Side-chain swaps in a minibinder against lactate permease

The starting design was an 85-residue minibinder, modelled with two helices lying across strands of its target, lactate permease, and reaching a neighbouring target helix. The structures and binding effects described here, however plausible, were computed rather than measured.

Target sequence, possibly one domain of the protein: MKLIKLSEQLLKQMVVEYKKNDRELFDLDFFKQLHPNETENSLSKALYLLEEEGFVSILPADNVAYITALNPRGIANVEENTLLKKGYTLIKEIKSLIQ

Starting binder: SFVDEIDPESMSADELKDNIKGFLALKAPVRKKANAYQALYAKLVKEGGSPKAIRDAKAIVKTLQEEIAVYDRAIEKLARRWFSL

Predicted complex (target, then binder):
Amino acid sequence: MKLIKLSEQLLKQMVVEYKKNDRELFDLDFFKQLHPNETENSLSKALYLLEEEGFVSILPADNVAYITALNPRGIANVEENTLLKKGYTLIKEIKSLIQ
Amino acid sequence: SFVDEIDPESMSADELKDNIKGFLALKAPVRKKANAYQALYAKLVKEGGSPKAIRDAKAIVKTLQEEIAVYDRAIEKLARRWFSL
């Protein structure tokens, strides 16, 4: 649970940065600045989980994710989840007005 | 700048990786120093430090962040090539 939550946060943070600054390559320094209490090991494990899902590609490293590249599949995953959340919120809003 | 002189096309995958590791190693102590001065800046602002001390801390952070940005550009150039192989 904790590792899965971290991986979801890292993916969202990369997509936010991509949309804001057209950035698609990230080093561990980027993630450390956002998560100062996380170890390199925990960040790398979360990033490898994202690679297993095809959301990112990682420069091969001995247990350390040196560079992470955000893949189109990862961008789409975050965007789809955002759209689903907005649709659910709208459905709830309509229901409250009708009742 | 030296970033323009980097020729990733002439490097093997191993050379690219070694150079990326090198620039990451150069960036790490600069980031550590930038974080320390940013913390000093925040403390000076909160506790009402002298305007000169606040300006000096801010200027040091800016200089260090500019150096970090140079290393980031070099790393990006090398990494883009590596991922294209």

On the binder's first helix, Lys17, Ile20, Lys21 and Leu24 rested against a surface formed by the target's Leu59, Ile67, Tyr66 and Asp27. Further along, binder Lys27, Arg31 and Asn35 met a polar patch made of target Asp27, Asp29 and Gln33. On the second helix, Ala79, Arg80, Trp82 and Phe83 covered a largely nonpolar area around the target's Leu25, Leu59 and Ile67. Each variant was made from the best design so far, called the template, and compared with it.

The double swap K17L/R31E was predicted to reduce affinity. Binder Lys17 had leaned on target Leu59 and hydrogen-bonded to the backbone of Pro60, while binder Arg31 had lain against target Asp29 and Gln33, forming a salt bridge with the aspartate. The variant could not be placed reliably on the target. A glutamate facing Asp29 would probably be repelled, though either swap could have contributed.

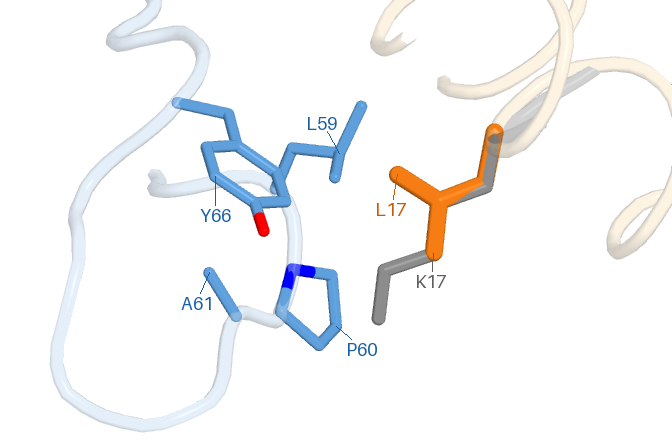
K17L laid onto the template's pose near target Leu59, Pro60, Ala61 and Tyr66, with the old side chain gray, the new one orange and target residues blue. Throughout, dashed lines are the polar contacts of just the one model drawn; a bond that most other predictions lack is treated as absent in the text.

With F23Y present, the binder's hold was expected to stay about the same. Neither phenylalanine nor tyrosine made a lasting contact with the target from this first-helix position, which may be why the added hydroxyl mattered so little. The swap was not kept.

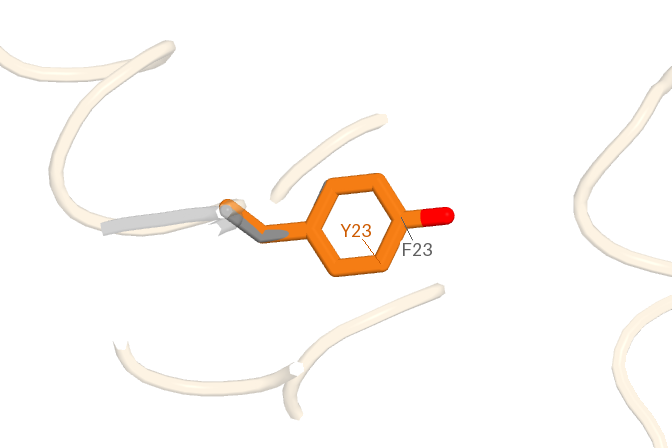
F23Y, with no target residue near enough to be drawn.

The R31E/N35Q variant formed a complex computed to be less tight than the template's. Besides reversing the charge opposite target Asp29, it lengthened binder Asn35, which had hydrogen-bonded to target Gln33. No dependable pose emerged. Charge repulsion was again a likely cause, and the effect of the longer amide could not be separated from it.

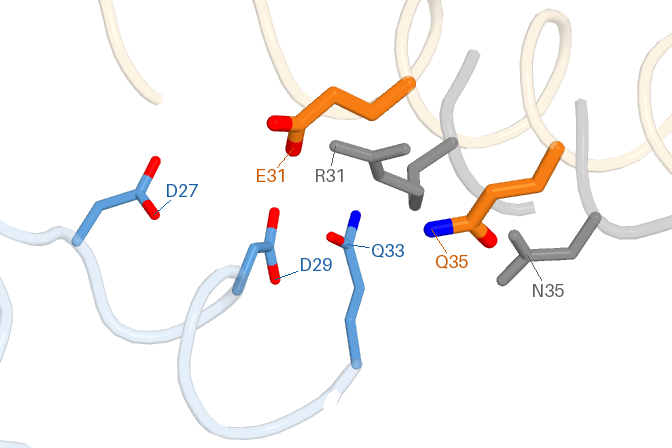
R31E and N35Q beside target Asp27, Asp29 and Gln33.

Carrying R31Q, the binder made a weaker predicted interaction than the template did. Glutamine can form hydrogen bonds but cannot replace arginine's salt bridge to target Asp29, and the binder's placement was again uncertain. This single swap suggested that losing the arginine was costly even when no negative charge took its place.

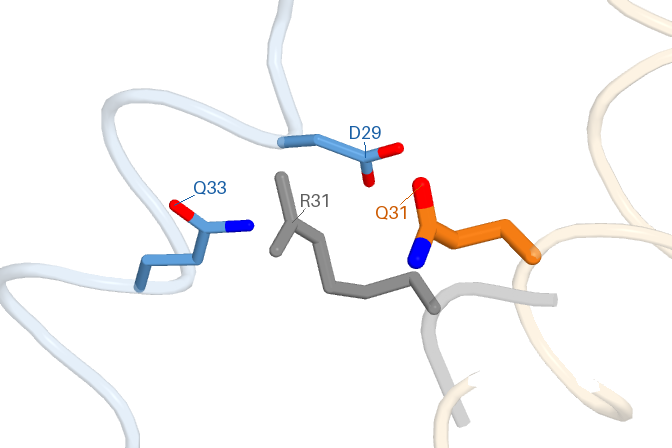
R31Q beside target Asp29 and Gln33.

Taken alone, I75V was predicted to make binding far tighter, and this variant became the template. On the binder's second helix, Ile75 had only grazed target Asp27 and Ile67, and valine, one carbon smaller, grazed just Ile67. The smaller side chain may have let the helix settle more comfortably, but such faint contacts did not explain so large a gain.

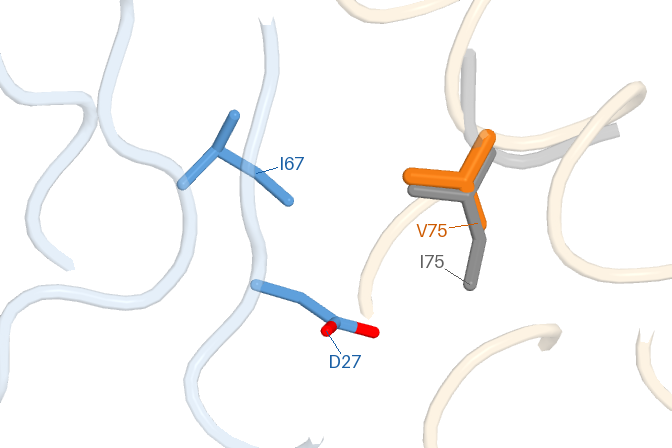
I75V near target Asp27 and Ile67.

Following R31E, the new template showed severely impaired binding in the prediction. Arginine's packing and salt bridge at target Asp29 gave way to a complex with no well-defined arrangement. Here the charge reversal was isolated, supporting the inference that an acid is poorly tolerated opposite that aspartate.

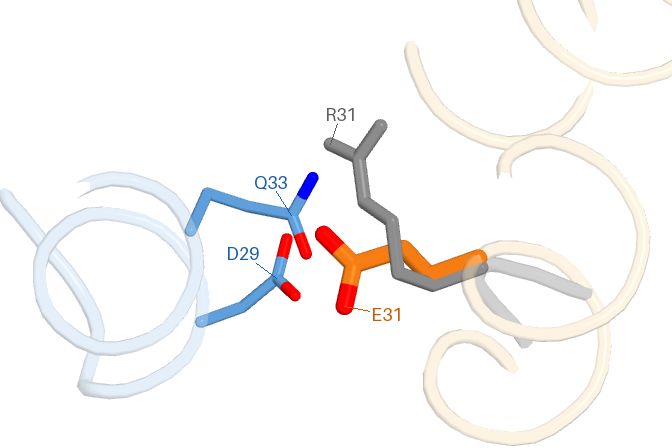
R31E laid onto the template's pose, with target Asp29 and Gln33.

The pair K17V/I60K was computed to enhance affinity, and both swaps were carried forward. Binder Val17 kept the lysine's packing against target Leu59 but gave up its contact with Ala61 and its hydrogen bond to the Pro60 backbone. Binder Trp82 regained a contact with target Pro60 that the starting design had also shown. Position 60, on the binder's second helix, had no consistent target partner before or after. A compact nonpolar residue plausibly suited Leu59, but neither swap was tested alone.

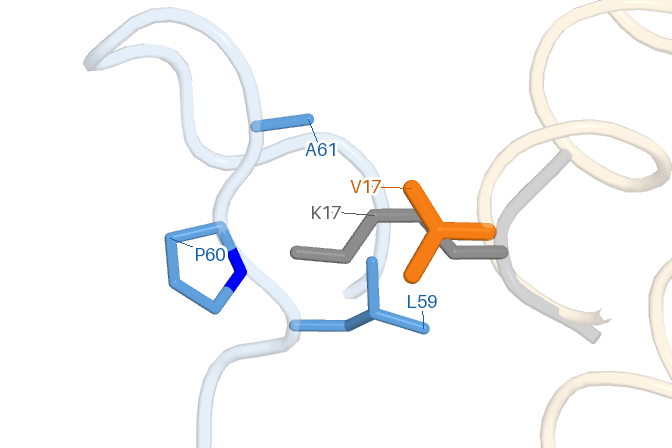
K17V beside target Leu59, Pro60 and Ala61.

With R31K/E76A in place, the modelled hold on the target loosened greatly. Binder Lys31 still formed a salt bridge with target Asp29 and hydrogen-bonded to Gln33, but it lacked arginine's packing. Nearby, binder Lys27 lost its packing and salt bridge with Asp29, and binder Asn35 lost its bond to Gln33. Alanine at binder position 76 brushed target Leu25 as lightly as glutamate had. Positive charge alone may therefore be insufficient at position 31, although the second swap prevented a firm conclusion.

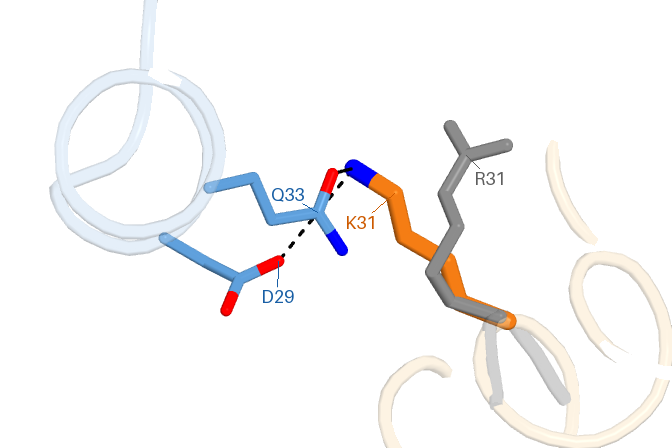
R31K near target Asp29 and Gln33, with the template laid onto the variant's pose.

The complex with the K27Y variant was predicted to be much less tight than the template's. Binder Lys27 had formed salt bridges with both Asp27 and Asp29 of the target. A bulky, neutral tyrosine could supply neither, which probably accounted for the lack of a convincing pose.

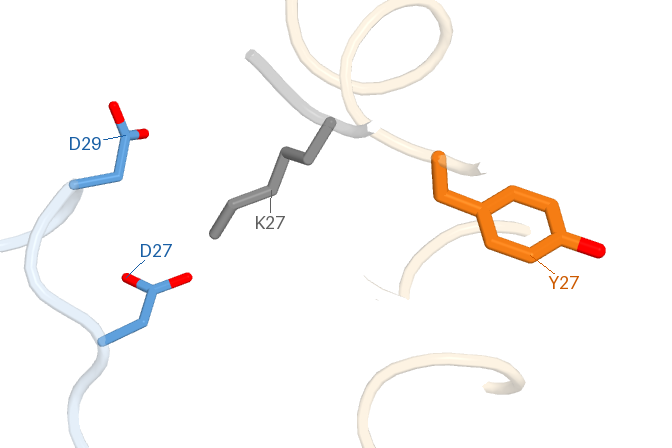
K27Y beside target Asp27 and Asp29.

Carrying E76N, the binder formed a far stronger computed interaction, and this variant became the template. Where Glu76 on the second helix had scarcely reached target Leu25, asparagine sat against it. A shorter, uncharged side chain is presumably easier to hold beside a leucine. Alanine had also removed the charge, in the earlier double swap, but had not made this closer contact.

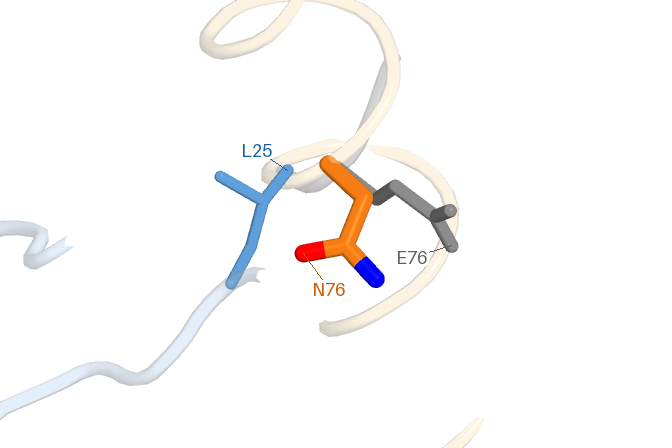
E76N beside target Leu25.

Taken together, the swaps V75K/F83L were expected to leave binding far weaker. In the template, binder Val75 now nestled against target Ile67, while binder Phe83 occupied a site lined by target Leu25, Ser57, Ile58, Leu59, Ile67 and Ala69. The variant had no trustworthy pose. Putting a charge against Ile67 and underfilling the ring's site were both reasonable explanations, and the result did not distinguish them.

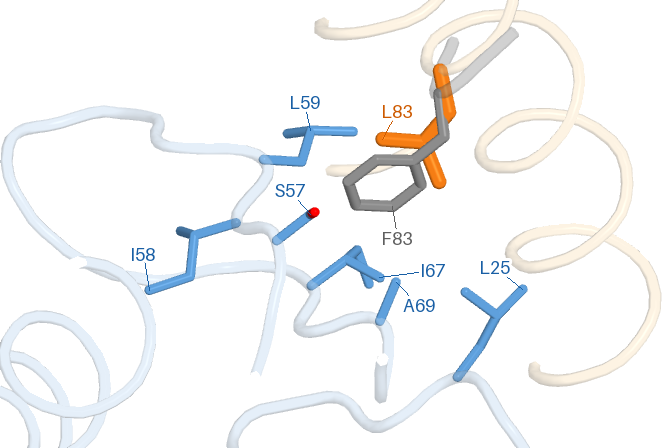
F83L laid onto the template's pose among target Leu25, Ser57, Ile58, Leu59, Ile67 and Ala69.

After W82F, predicted binding was sharply impaired. The binder's tryptophan had spanned target Leu59 and Pro60, whereas phenylalanine reached only Leu59. Binder Ala79 also lost its contact with target Ile67. The larger double ring seemed to cover more nonpolar surface and to help seat this end of the second helix.

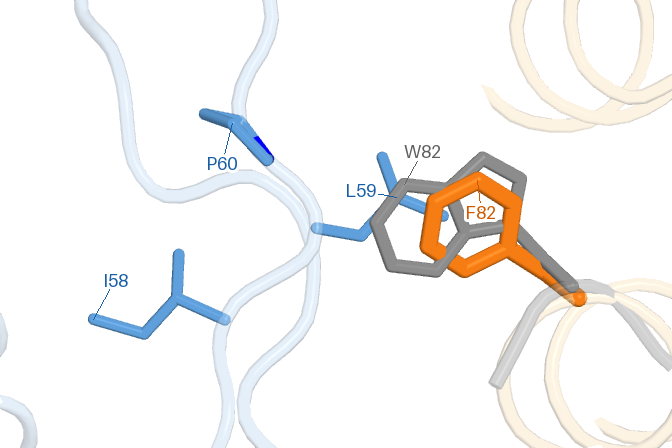
W82F beside target Ile58, Leu59 and Pro60.

R31M was computed to reduce affinity greatly. Methionine only skimmed target Asp29 and Gln33, with none of arginine's salt bridging. The losses spread along the first helix, as binder Lys27 let go of target Asp29 and binder Val17 came away from target Leu59. A long side chain was apparently no substitute for arginine's flat, charged guanidinium group.

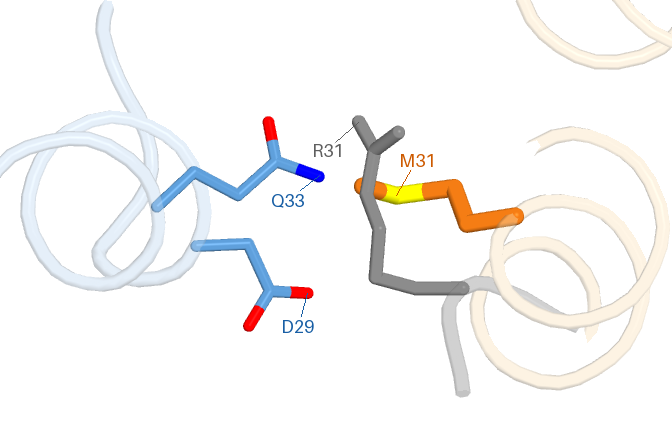
R31M beside target Asp29 and Gln33.

With F83Y present, the binder's grip was predicted to become much looser. Tyrosine made hydrogen bonds to the target backbone at Ser57, Leu59, Ile67 and Ala69, but lost phenylalanine's packing against Ile58 and Leu59. Binder Val75 and Asn76 also stopped resting on target Ile67 and Leu25, respectively. Making room for the hydroxyl may have shifted the helix, and burying a polar group costs it its bonds to water, so new hydrogen bonds need not bring a net gain.

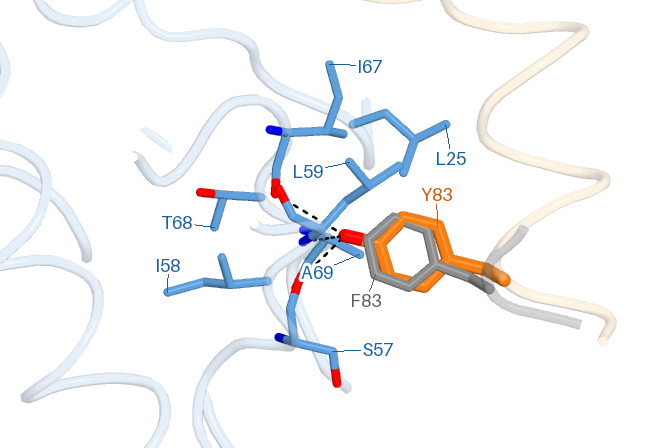
F83Y among target Leu25, Ser57, Ile58, Leu59, Ile67, Thr68 and Ala69.

The I20Y/K21I variant gave a modelled complex far less tight than the template's. Binder Ile20 had pressed on target Ile67, and binder Lys21 had lain along target Tyr66 while forming a salt bridge with Asp62 in a target loop. The variant's position on the target remained unresolved. Crowding by the tyrosine, loss of the salt bridge, or both could have been responsible.

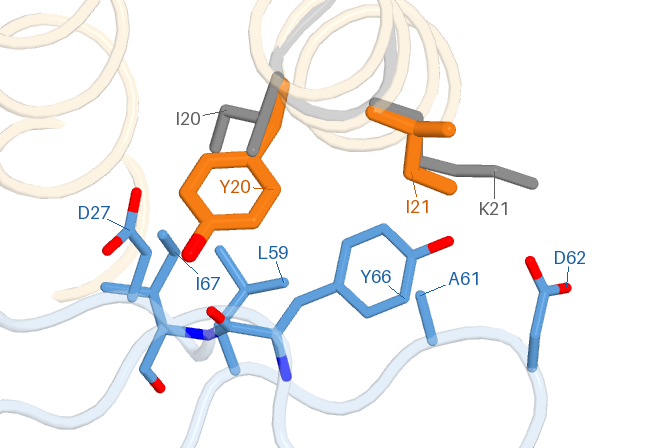
I20Y and K21I laid onto the template's pose near target Asp27, Leu59, Ala61, Asp62, Tyr66 and Ile67.

Carrying K27Y, this time alongside Asn76, the binder again made a far weaker predicted interaction than the template. The lysine that had paired with target Asp27 and Asp29 was gone, and no reliable pose was found. The gain on the second helix apparently could not make up for that loss.

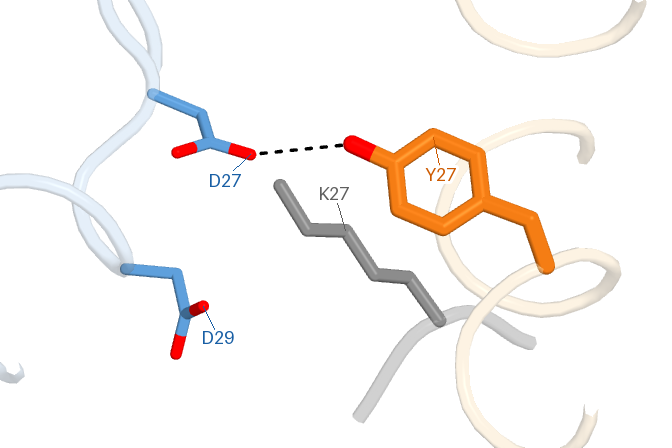
K27Y in the Asn76 template, beside target Asp27 and Asp29.

The best design overall carried K17V/I60K/I75V/E76N. It was predicted to bind far better than the start, and its interface was modelled with confidence.

Final binder: SFVDEIDPESMSADELVDNIKGFLALKAPVRKKANAYQALYAKLVKEGGSPKAIRDAKAKVKTLQEEIAVYDRAVNKLARRWFSL

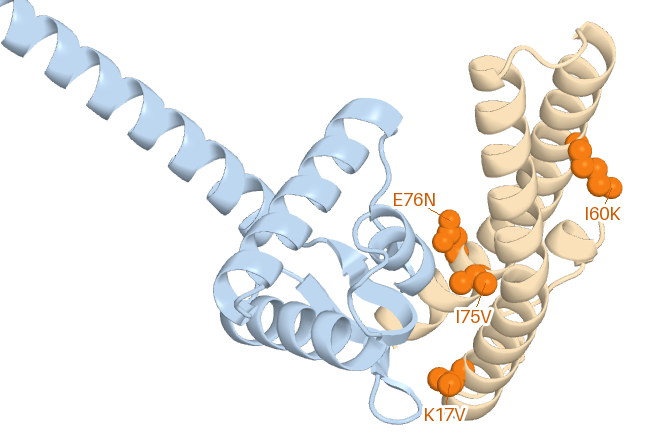
The whole final complex, with the target pale blue, the binder pale orange and the side chains that differ from the start as orange spheres.

Against this target, the predictions favored positive charge facing Asp27 and Asp29, supplied by binder Lys27 and Arg31. Tyrosine at 27 fared poorly, as did glutamate, glutamine and methionine at 31, and even lysine there lost ground as part of a double swap. Over the target's nonpolar strands, they favored binder Trp82 and Phe83, with neither a smaller ring at 82 nor a hydroxyl at 83. Binder Ile20, Lys21 and Asn35 also looked worth keeping, though each was changed only alongside another residue.

Around those positions, the predictions preferred compact, uncharged side chains: binder Val75 against target Ile67, binder Asn76 against target Leu25 and, less certainly, binder Val17 against target Leu59. They argued against giving up salt bridges at the acidic patch, and against trading close nonpolar packing for extra hydrogen bonds.